Biochemist: An exposed leucine sits in the middle of a largely helical site on our target, a bacterial TNase-like domain-containing protein. Facing it is an 89-residue minibinder.

The target sequence: MFDTIRGSVSSVIDGDTFDMNISHVGNHNRYKYNSIERVRLADIDKPELNTISGQRSKLLLQLKLLSKEVRCLIQARDEYGRVVAKVHILN

The starting binder: NKKKKSEEEEEEEREIMRSLYSAALKAADKQAKDSNSKKSRKIAEEFKRELSRKYKRLISRGKSLESLVDVFERDFLKFLRRLKAAALQ

Predicted starting complex, target first:
Amino acid sequence: MFDTIRGSVSSVIDGDTFDMNISHVGNHNRYKYNSIERVRLADIDKPELNTISGQRSKLLLQLKLLSKEVRCLIQARDEYGRVVAKVHILN
Amino acid sequence: NKKKKSEEEEEEEREIMRSLYSAALKAADKQAKDSNSKKSRKIAEEFKRELSRKYKRLISRGKSLESLVDVFERDFLKFLRRLKAAALQ
């Protein structure tokens, strides 16, 4: 079972990484979560962001996610402490 | 040592610019639709008109992809702040 967290996207760092303000954490999660978490998008079968230049990919992620409420299905934390997750937009 | 772009590189860059412009217009429409108000639709239409004007100017003046990204990022963040301010009223 994957952990779940929800919150609002507050900033985009690069083409696959953003910060979110946590508003809700799931029950029986494996990890503990801060009020702000850095999320790295988990790979998807054909992630468009992997084929886009750094300048373009950051802007595309900003256009998709900024100010959105998201729910994240947490796969792991990586070696930098980032949350590696599958992301679903709620609004 | 100035770099020179090939015709293929220039065409690829313009295709990327067109794609980003399309994505920005779609993002504005979605933000207005999610806010679901007459004010948000007006703000989005103003943003799209100004973005179209700036995009055309950037293309006509041969500005770089980096310049387009800077302009679009700045304007989209401003647009989101306007939407948030309108929602609080």
């Amino acid at each position: 079972m994957f952990d779940t967290i929800r919150g609002s996207v507050s900033s985009v760092i690069d083409g696959d990484t953003f910060d979110m303000n946590i508003s809700h954490v799931g029950n029986h999660n494996r990890y503990k979560y801060n009020s702000i978490e850095r999320v790295r998008l988990a790979d998807i079968d054909k992630p468009e962001l992997n084929t886009i230049s750094g300048q373009r990919s950051k802007l595309l992620l900003q256009l998709k996610l900024l100010s959105k409420e998201v729910r994240c299905l947490i796969q792991a934390r990586d070696e930098y402490g980032r949350v590696v997750a599958k992301v679903h937009i709620l609004n | 040592n100035k770099k020179k772009k090939s015709e293929e590189e220039e065409e690829e860059e313009r295709e990327i610019m067109r794609s980003l412009y399309s994505a920005a217009l779609k993002a504005a429409d979605k933000q207005a639709k999610d806010s679901n108000s007459k004010k948000s639709r007006k703000i989005a239409e103003e943003f799209k008109r100004e973005l179209s004007r700036k995009y055309k100017r950037l293309i006509s003046r041969g500005k770089s992809l980096e310049s387009l990204v800077d302009v679009f990022e700045r304007d989209f963040l401003k647009f989101l702040r306007r939407l948030k301010a309108a929602a609080l009223q």

How do they meet?

Structural biologist: Every structure and binding outcome here is computed, not measured. That leucine is target Leu63, touched by binder Ala24 and Ala27 from helix 1 and Phe76 from helix 3. It forms a greasy strip with target Leu59, Leu60 and Leu66, flanked by the positive Arg56 and Lys68. Swaps are always in the binder, and each variant builds on the template, the best design so far.

Biochemist: Does the variant with p.Lys30Glu, p.Phe72Met and p.Leu80Tyr retain less affinity than the start?

Structural biologist: Yes, far less, by prediction. Originally, binder Lys30 sits near the like charge of target Lys68, while Phe72 and Leu80 rest on target Leu59 and Leu66. The variant has no reliable placement, so contacts cannot say which swap hurts.

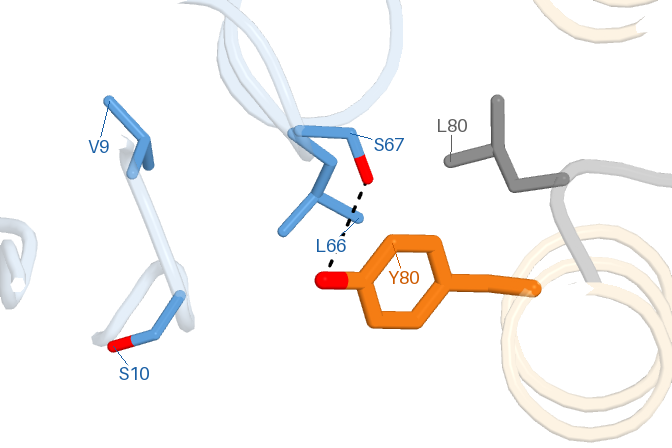
The p.Leu80Tyr swap, old side chain gray and new orange, with target Val9, Ser10, Leu66 and Ser67 in blue. These views use one predicted model apiece and draw its polar contacts as dashes; the description keeps to bonds found in a majority of the models.

Biochemist: Would p.Ala24Phe with p.Leu80Met bind better or worse than the template?

Structural biologist: Far worse, the prediction says. Binder Ala24 and Leu80 lie against target Leu63 and Leu66, and once they change no convincing complex emerges. A ring may be too large for alanine's space, though that swap isn't isolated.

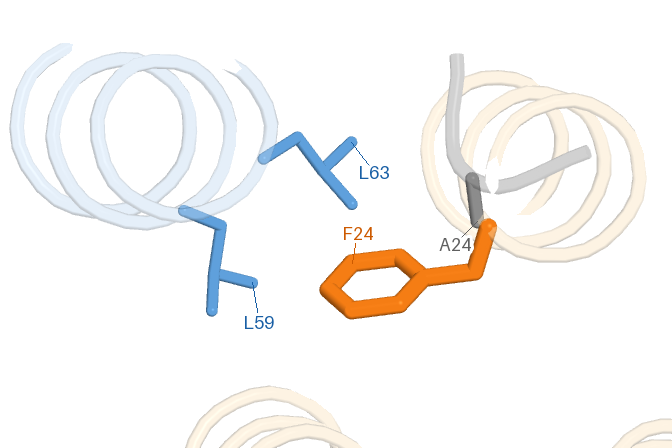
The p.Ala24Phe swap beside target Leu59 and Leu63.

Biochemist: Would p.Phe72Tyr with p.Phe76Tyr bind less well?

Structural biologist: Yes, it is expected to bind much less well. The binder's phenylalanines cover target Leu59 and Leu63, whereas the tyrosine version cannot be placed with confidence. Burying hydroxyls among leucines may be costly at one or both positions.

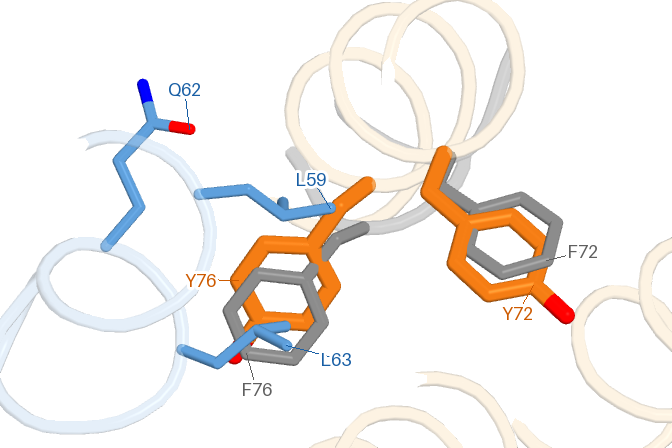
The p.Phe76Tyr and p.Phe72Tyr swaps with target Leu59, Gln62 and Leu63.

Biochemist: Does p.Gln31Arg bind more tightly or more loosely?

Structural biologist: More tightly, as modelled, and it becomes the template. Binder Gln31 hydrogen-bonds to the backbone of target Leu66. Arginine keeps that bond, adds the backbone of target Leu63 and lies against target Lys68. Its long side chain suits the carbonyls exposed at a helix end, which apparently outweighs having a positive neighbour.

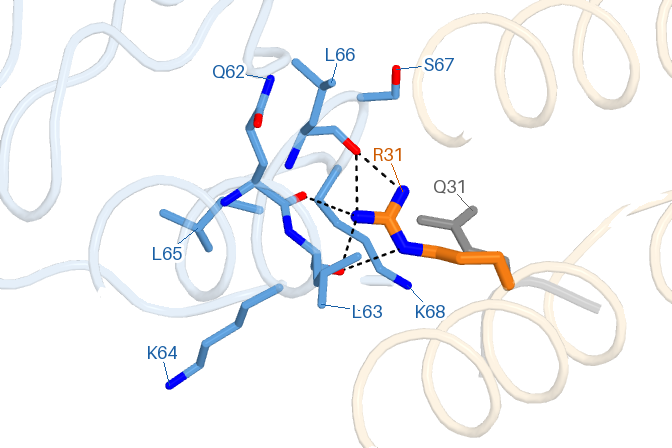
The p.Gln31Arg swap with target Gln62 through Lys68.

Biochemist: Does the variant with p.Leu20Trp, p.Ala24Leu and p.Phe72Trp retain less affinity than this new template?

Structural biologist: Yes, its predicted affinity is far lower. Binder Leu20 spans target Arg56, Leu59 and Leu60; tryptophan trades Leu60 for Gln55. Binder Leu24 still meets target Leu63, but Trp72 has no stable contact, and binder Val69 loses target Leu59. The combined bulk probably spoils the fit.

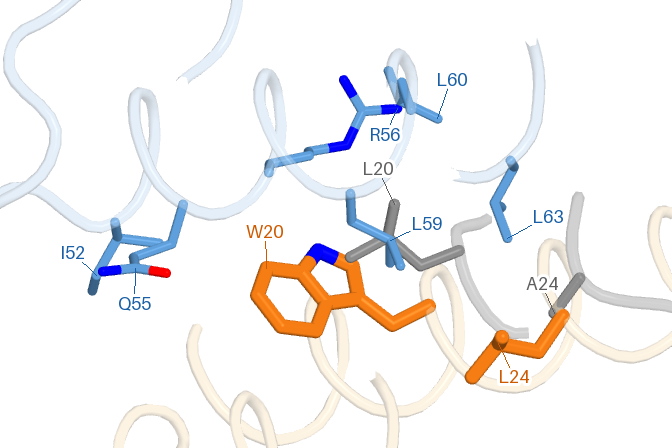
The p.Leu20Trp and p.Ala24Leu swaps with target Gln55, Arg56, Leu59, Leu60 and Leu63.

Biochemist: Would p.Glu73Lys bind better or worse?

Structural biologist: Neither; it is predicted to bind about the same, so the template stays. There, Glu73 on binder helix 3 touches target Gln62 and forms a salt bridge with target Lys58. Lysine keeps only the Gln62 contact, suggesting the bridge is worth little.

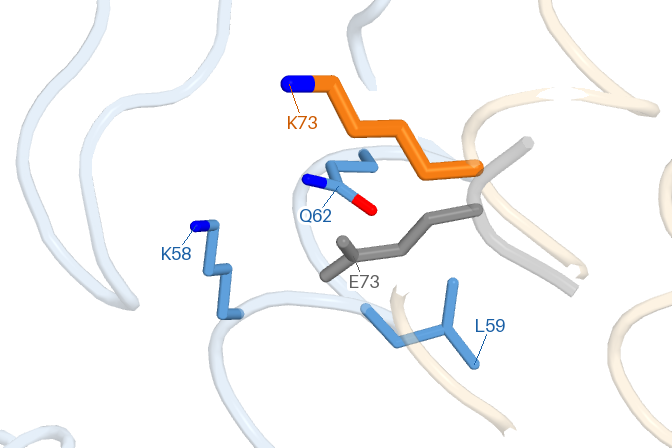
The p.Glu73Lys swap near target Lys58, Leu59 and Gln62.

Biochemist: Would p.Phe72Met, p.Glu73Gly and p.Phe76Tyr together bind less well?

Structural biologist: No, about as well in the model, and they aren't kept. Binder Met72 still covers target Leu59, and Tyr76 adds a hydrogen bond to the backbone of target Leu63. Gly73 gives up the bridge to target Lys58, and binder Asp34 loses its bridge to target Lys68. Gains and losses may cancel, but Met72 and Tyr76 are evidently tolerable in this setting.

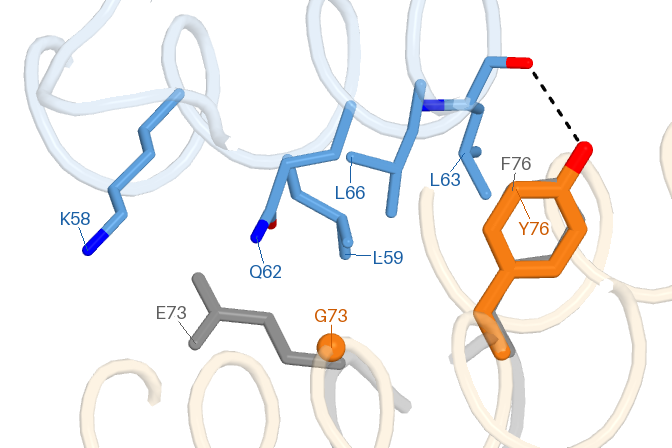
The p.Phe76Tyr and p.Glu73Gly swaps with target Lys58, Leu59, Gln62, Leu63 and Leu66.

Biochemist: Does p.Ser19Glu with p.Asp34Glu bind more tightly or more loosely?

Structural biologist: More tightly, by prediction, and both enter the template. Binder Ser19 has no lasting contact, whereas Glu19 forms a salt bridge with target Arg56. Further along helix 1, Glu34 pairs with target Lys68 as aspartate does, but with more reach. Acids now meet both positive flanks, though either swap could supply the gain.

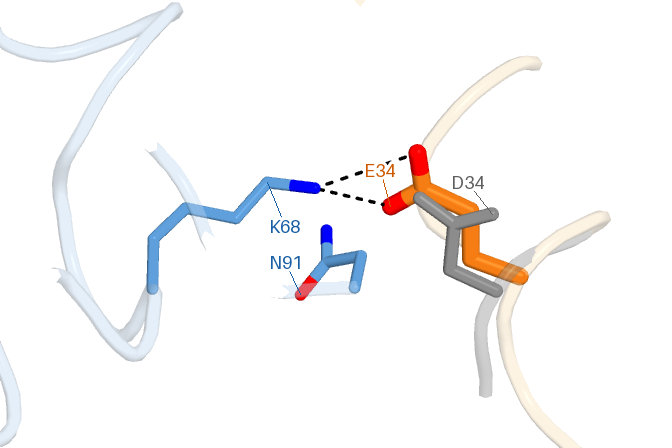
The p.Asp34Glu swap with target Lys68 and Asn91.

Biochemist: Does the variant with p.Glu19Asp, p.Leu20Glu and p.Leu80Val retain less affinity?

Structural biologist: Yes, far less, as computed. Binder Asp19 only grazes target Arg56. Glu20 takes over that salt bridge but loses target Leu60, and Val80 meets target Ser67 instead of Leu66. Binder Glu13 picks up target Ile52, while Ala24 comes off target Leu63. A relocated charge pair seems poor compensation for lost leucine packing.

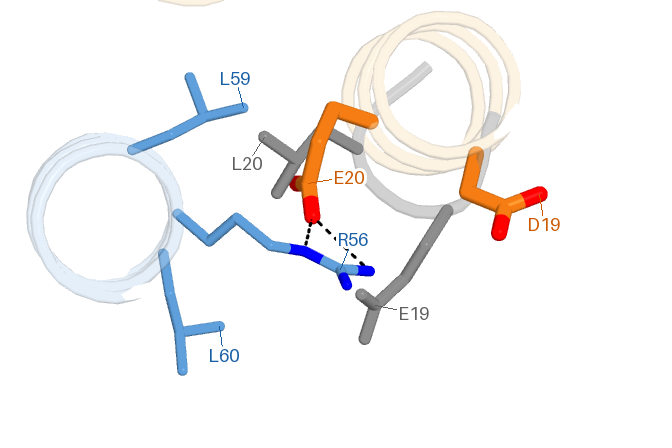
The p.Leu20Glu and p.Glu19Asp swaps with target Arg56, Leu59 and Leu60.

Biochemist: Would p.Ala24Asn alone bind better or worse?

Structural biologist: Far worse, according to the prediction. Both side chains touch target Leu63, so the contacts don't explain it. My inference is that a larger, polar amide fits badly in a snug, greasy space.

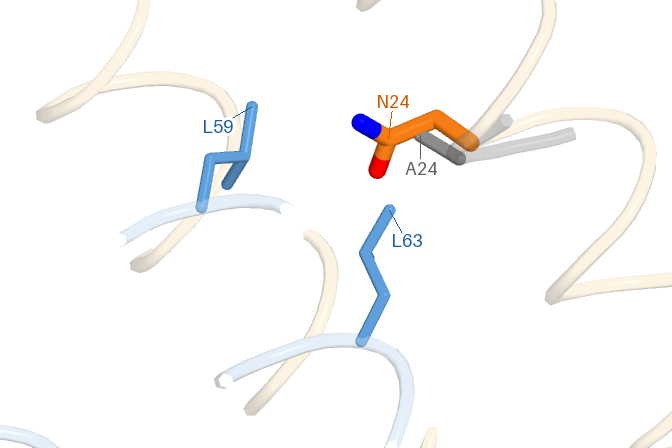
The p.Ala24Asn swap beside target Leu59 and Leu63.

Biochemist: Would p.Ile16Thr, p.Leu68Phe and p.Leu80Phe bind less well?

Structural biologist: No, modelled binding is about the same, and the template stands. Binder Thr16 keeps target Arg56 and adds Ile52. Binder Phe68 settles onto target Leu59, which the leucine only brushes, and Phe80 reaches target Ser67 as well as Leu66. Further contacts appear elsewhere, so touching more of the target need not help.

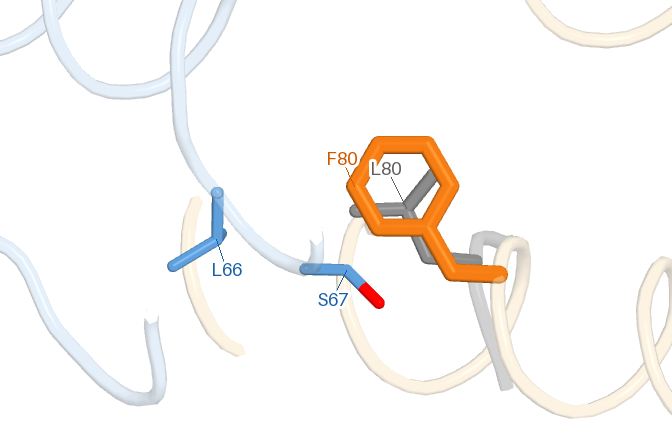
The p.Leu80Phe swap with target Leu66 and Ser67.

Biochemist: Does p.Ala27Pro with p.Leu77Pro bind more tightly or more loosely?

Structural biologist: Far more loosely, by prediction. Binder Ala27 and Leu77 rest on target Leu63 and Leu66, and the variant finds no dependable binding position. Proline lacks the backbone hydrogen a helix needs, so these swaps plausibly distort both contact helices.

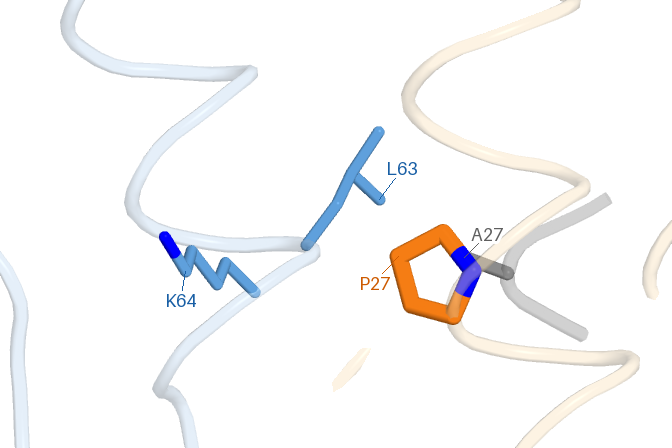
The p.Ala27Pro swap, with the variant laid onto the template's pose, near target Leu63 and Lys64.

Biochemist: Does the variant with p.Arg31Ser, p.Leu65Ile and p.Val69Gln retain less affinity?

Structural biologist: Yes, much less is predicted. In the template, binder Arg31 hydrogen-bonds to the backbone of target Leu63, Lys64 and Leu66; serine merely skims target Lys68. Binder Ile65 loses target Ile52, and Gln69 trades target Gln55 for Lys58. I suspect the lost backbone bonds, but the helix 3 swaps may contribute.

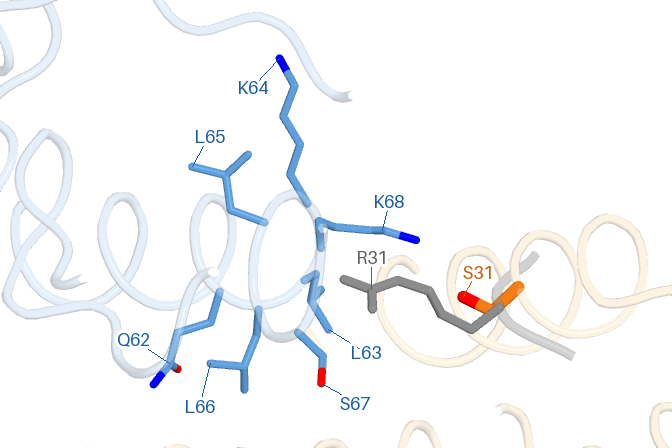
The p.Arg31Ser swap with target Gln62 through Lys68.

Biochemist: Would p.Ala23Ile, p.Arg31Glu and p.Glu34Asp bind better or worse?

Structural biologist: Far worse, as modelled. Binder Ile23 makes fuller contact with target Leu60 than alanine does, and Glu31 forms a salt bridge with target Lys68. However, arginine's backbone bonds vanish and binder Asp34 is left without a partner. Matching the lysine's charge from position 31 seems no substitute for the earlier arrangement.

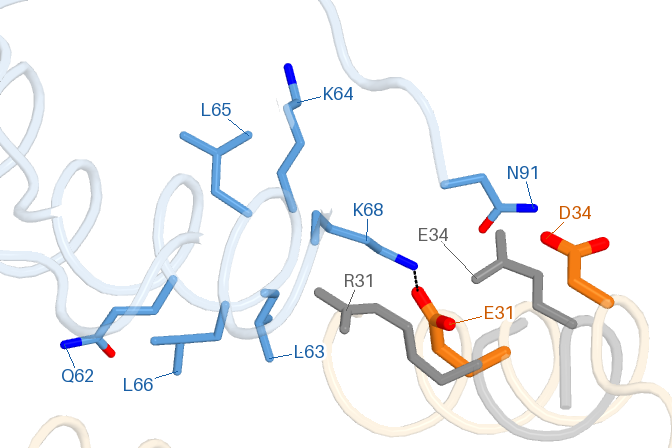
The p.Arg31Glu and p.Glu34Asp swaps with target Leu63, Lys64, Leu66, Lys68 and Asn91.

Biochemist: Would p.Leu20Phe, p.Ala24Phe and p.Arg31Tyr bind less well?

Structural biologist: Yes, far less well, by prediction. Binder Tyr31 keeps the backbone bonds to target Leu63 and Leu66 but not Lys64. Phe20 exchanges target Leu60 for Gln55, and Phe24 spreads onto target Leu59. Meanwhile binder Phe72 and Val69 lose target Leu59 and Gln55 respectively, as though rings on helix 1 push helix 3 aside.

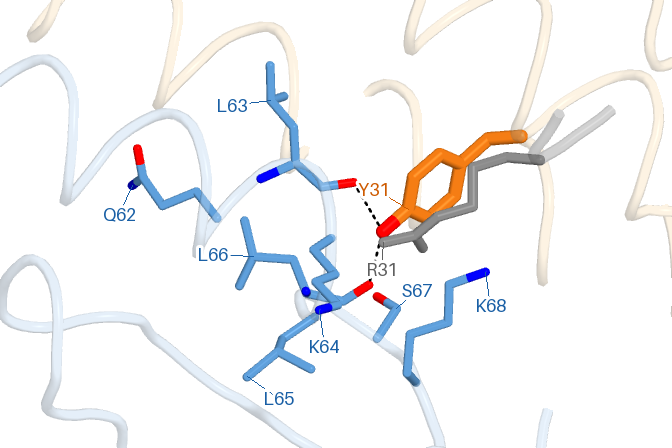
The p.Arg31Tyr swap with target Gln62 through Lys68.

Biochemist: Does p.Leu20Trp with p.Glu34Tyr bind more tightly or more loosely?

Structural biologist: Much more loosely, in the model. Binder Trp20 holds target Leu59 but drops Arg56 and Leu60. Tyr34 forfeits the bridge to target Lys68 and scarcely reaches target Asn91. Either loss could matter, and new contacts along binder helix 3 apparently fail to compensate.

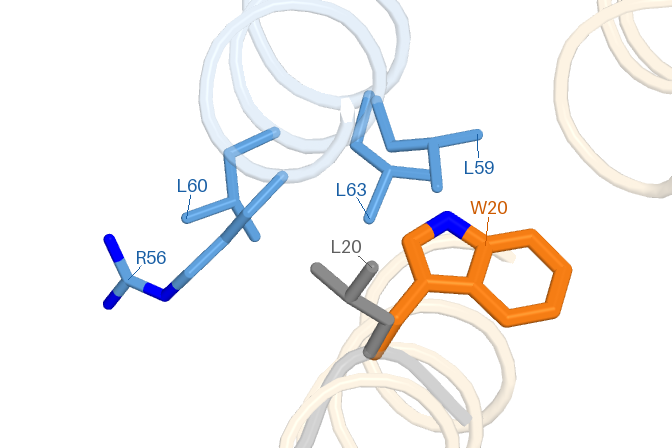
The p.Leu20Trp swap with target Arg56, Leu59, Leu60 and Leu63.

Biochemist: Does the variant with p.Ile16Val, p.Ser67Val and p.Glu73Gly retain less affinity?

Structural biologist: No, it is predicted to hold more, and all three join the template. Binder Val16 keeps target Arg56 and adds Ile52, which binder Glu12 now touches too. Binder position 67 has no steady contact before or after, and Gly73 largely withdraws from target Gln62. A closer fit around target Ile52 might help, but the Thr16 variant gains those contacts without improving, so the cause is uncertain.

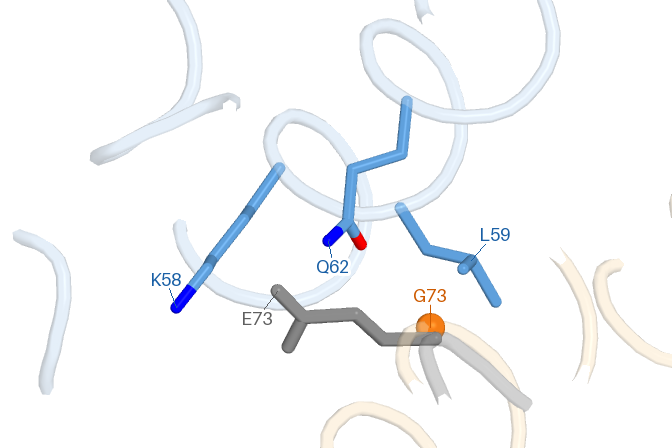
The p.Glu73Gly swap near target Lys58, Leu59 and Gln62.

Biochemist: Would p.Ser22Glu with p.Asn36Gly bind better or worse?

Structural biologist: Neither; expected binding is about the same, and they aren't carried forward. Binder position 22 in helix 1 and position 36 in a loop make no lasting target contact in either form, which probably explains it.

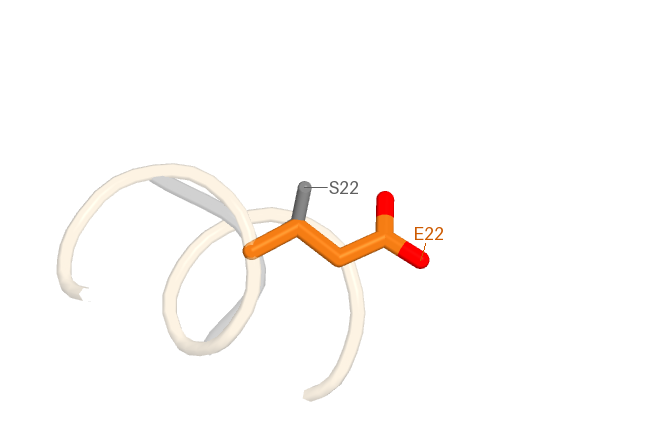
The p.Ser22Glu swap, with no target residue close enough to draw.

Biochemist: Would p.Glu19Asp alone bind less well?

Structural biologist: No, about as well, as computed, so Glu19 stays. The shorter aspartate loses both the packing and the salt bridge with target Arg56, so that bridge looks dispensable here. This hints that Glu34 matters more in the earlier paired gain, and that Glu20 or Val80 lies behind the other Asp19 variant's drop.

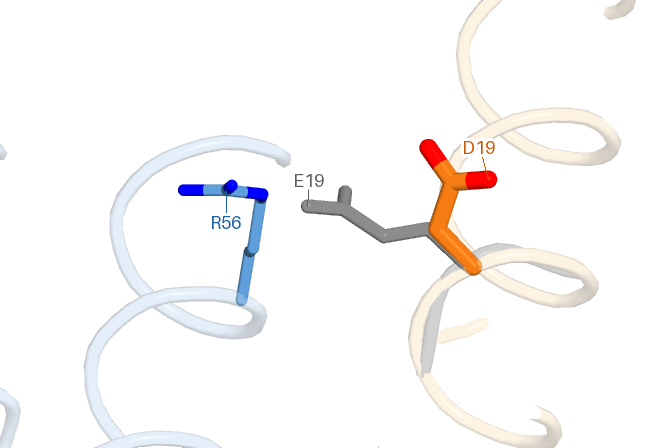
The p.Glu19Asp swap with target Arg56.

Biochemist: Which design comes out best overall?

Structural biologist: The one carrying p.Ile16Val, p.Ser19Glu, p.Gln31Arg, p.Asp34Glu, p.Ser67Val and p.Glu73Gly. It is predicted to bind far better than the start, with a confidently modelled interface.

Its sequence: NKKKKSEEEEEEEREVMRELYSAALKAADKRAKESNSKKSRKIAEEFKRELSRKYKRLISRGKSLEVLVDVFGRDFLKFLRRLKAAALQ

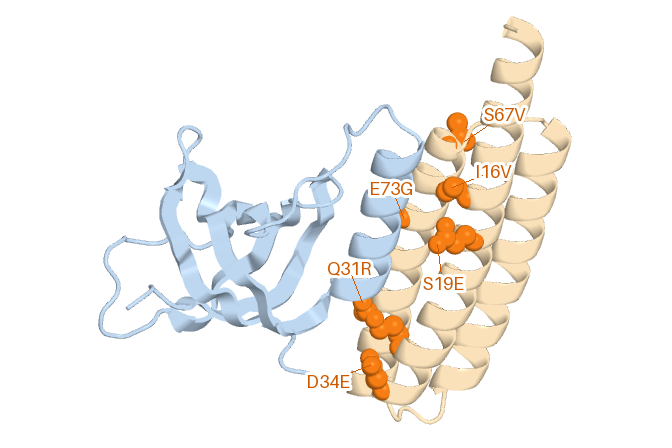
The final complex, target pale blue and binder pale orange, with side chains that differ from the start as orange spheres.

Biochemist: So what does this target want from a binder?

Structural biologist: The predictions favor a close hydrophobic fit over its leucine strip. On binder helix 1, that means Leu20 against target Leu59 and Leu60, and small Ala24 and Ala27 against target Leu63. From helix 3, Val69 and Phe72 cover target Leu59, Phe76 covers target Leu63, and Leu77 and Leu80 cover target Leu66.

They also favor binder Arg31 bonding to the backbone where the target's helix ends, the only gain traced to a single swap, with Glu34 facing target Lys68. Binder positions 16, 19 and 73 are more forgiving.

They argue against asparagine at binder position 24 and, less certainly because those swaps come in groups, against bulk at 24, rings or charge at 20, replacing Arg31, and proline in the contact helices.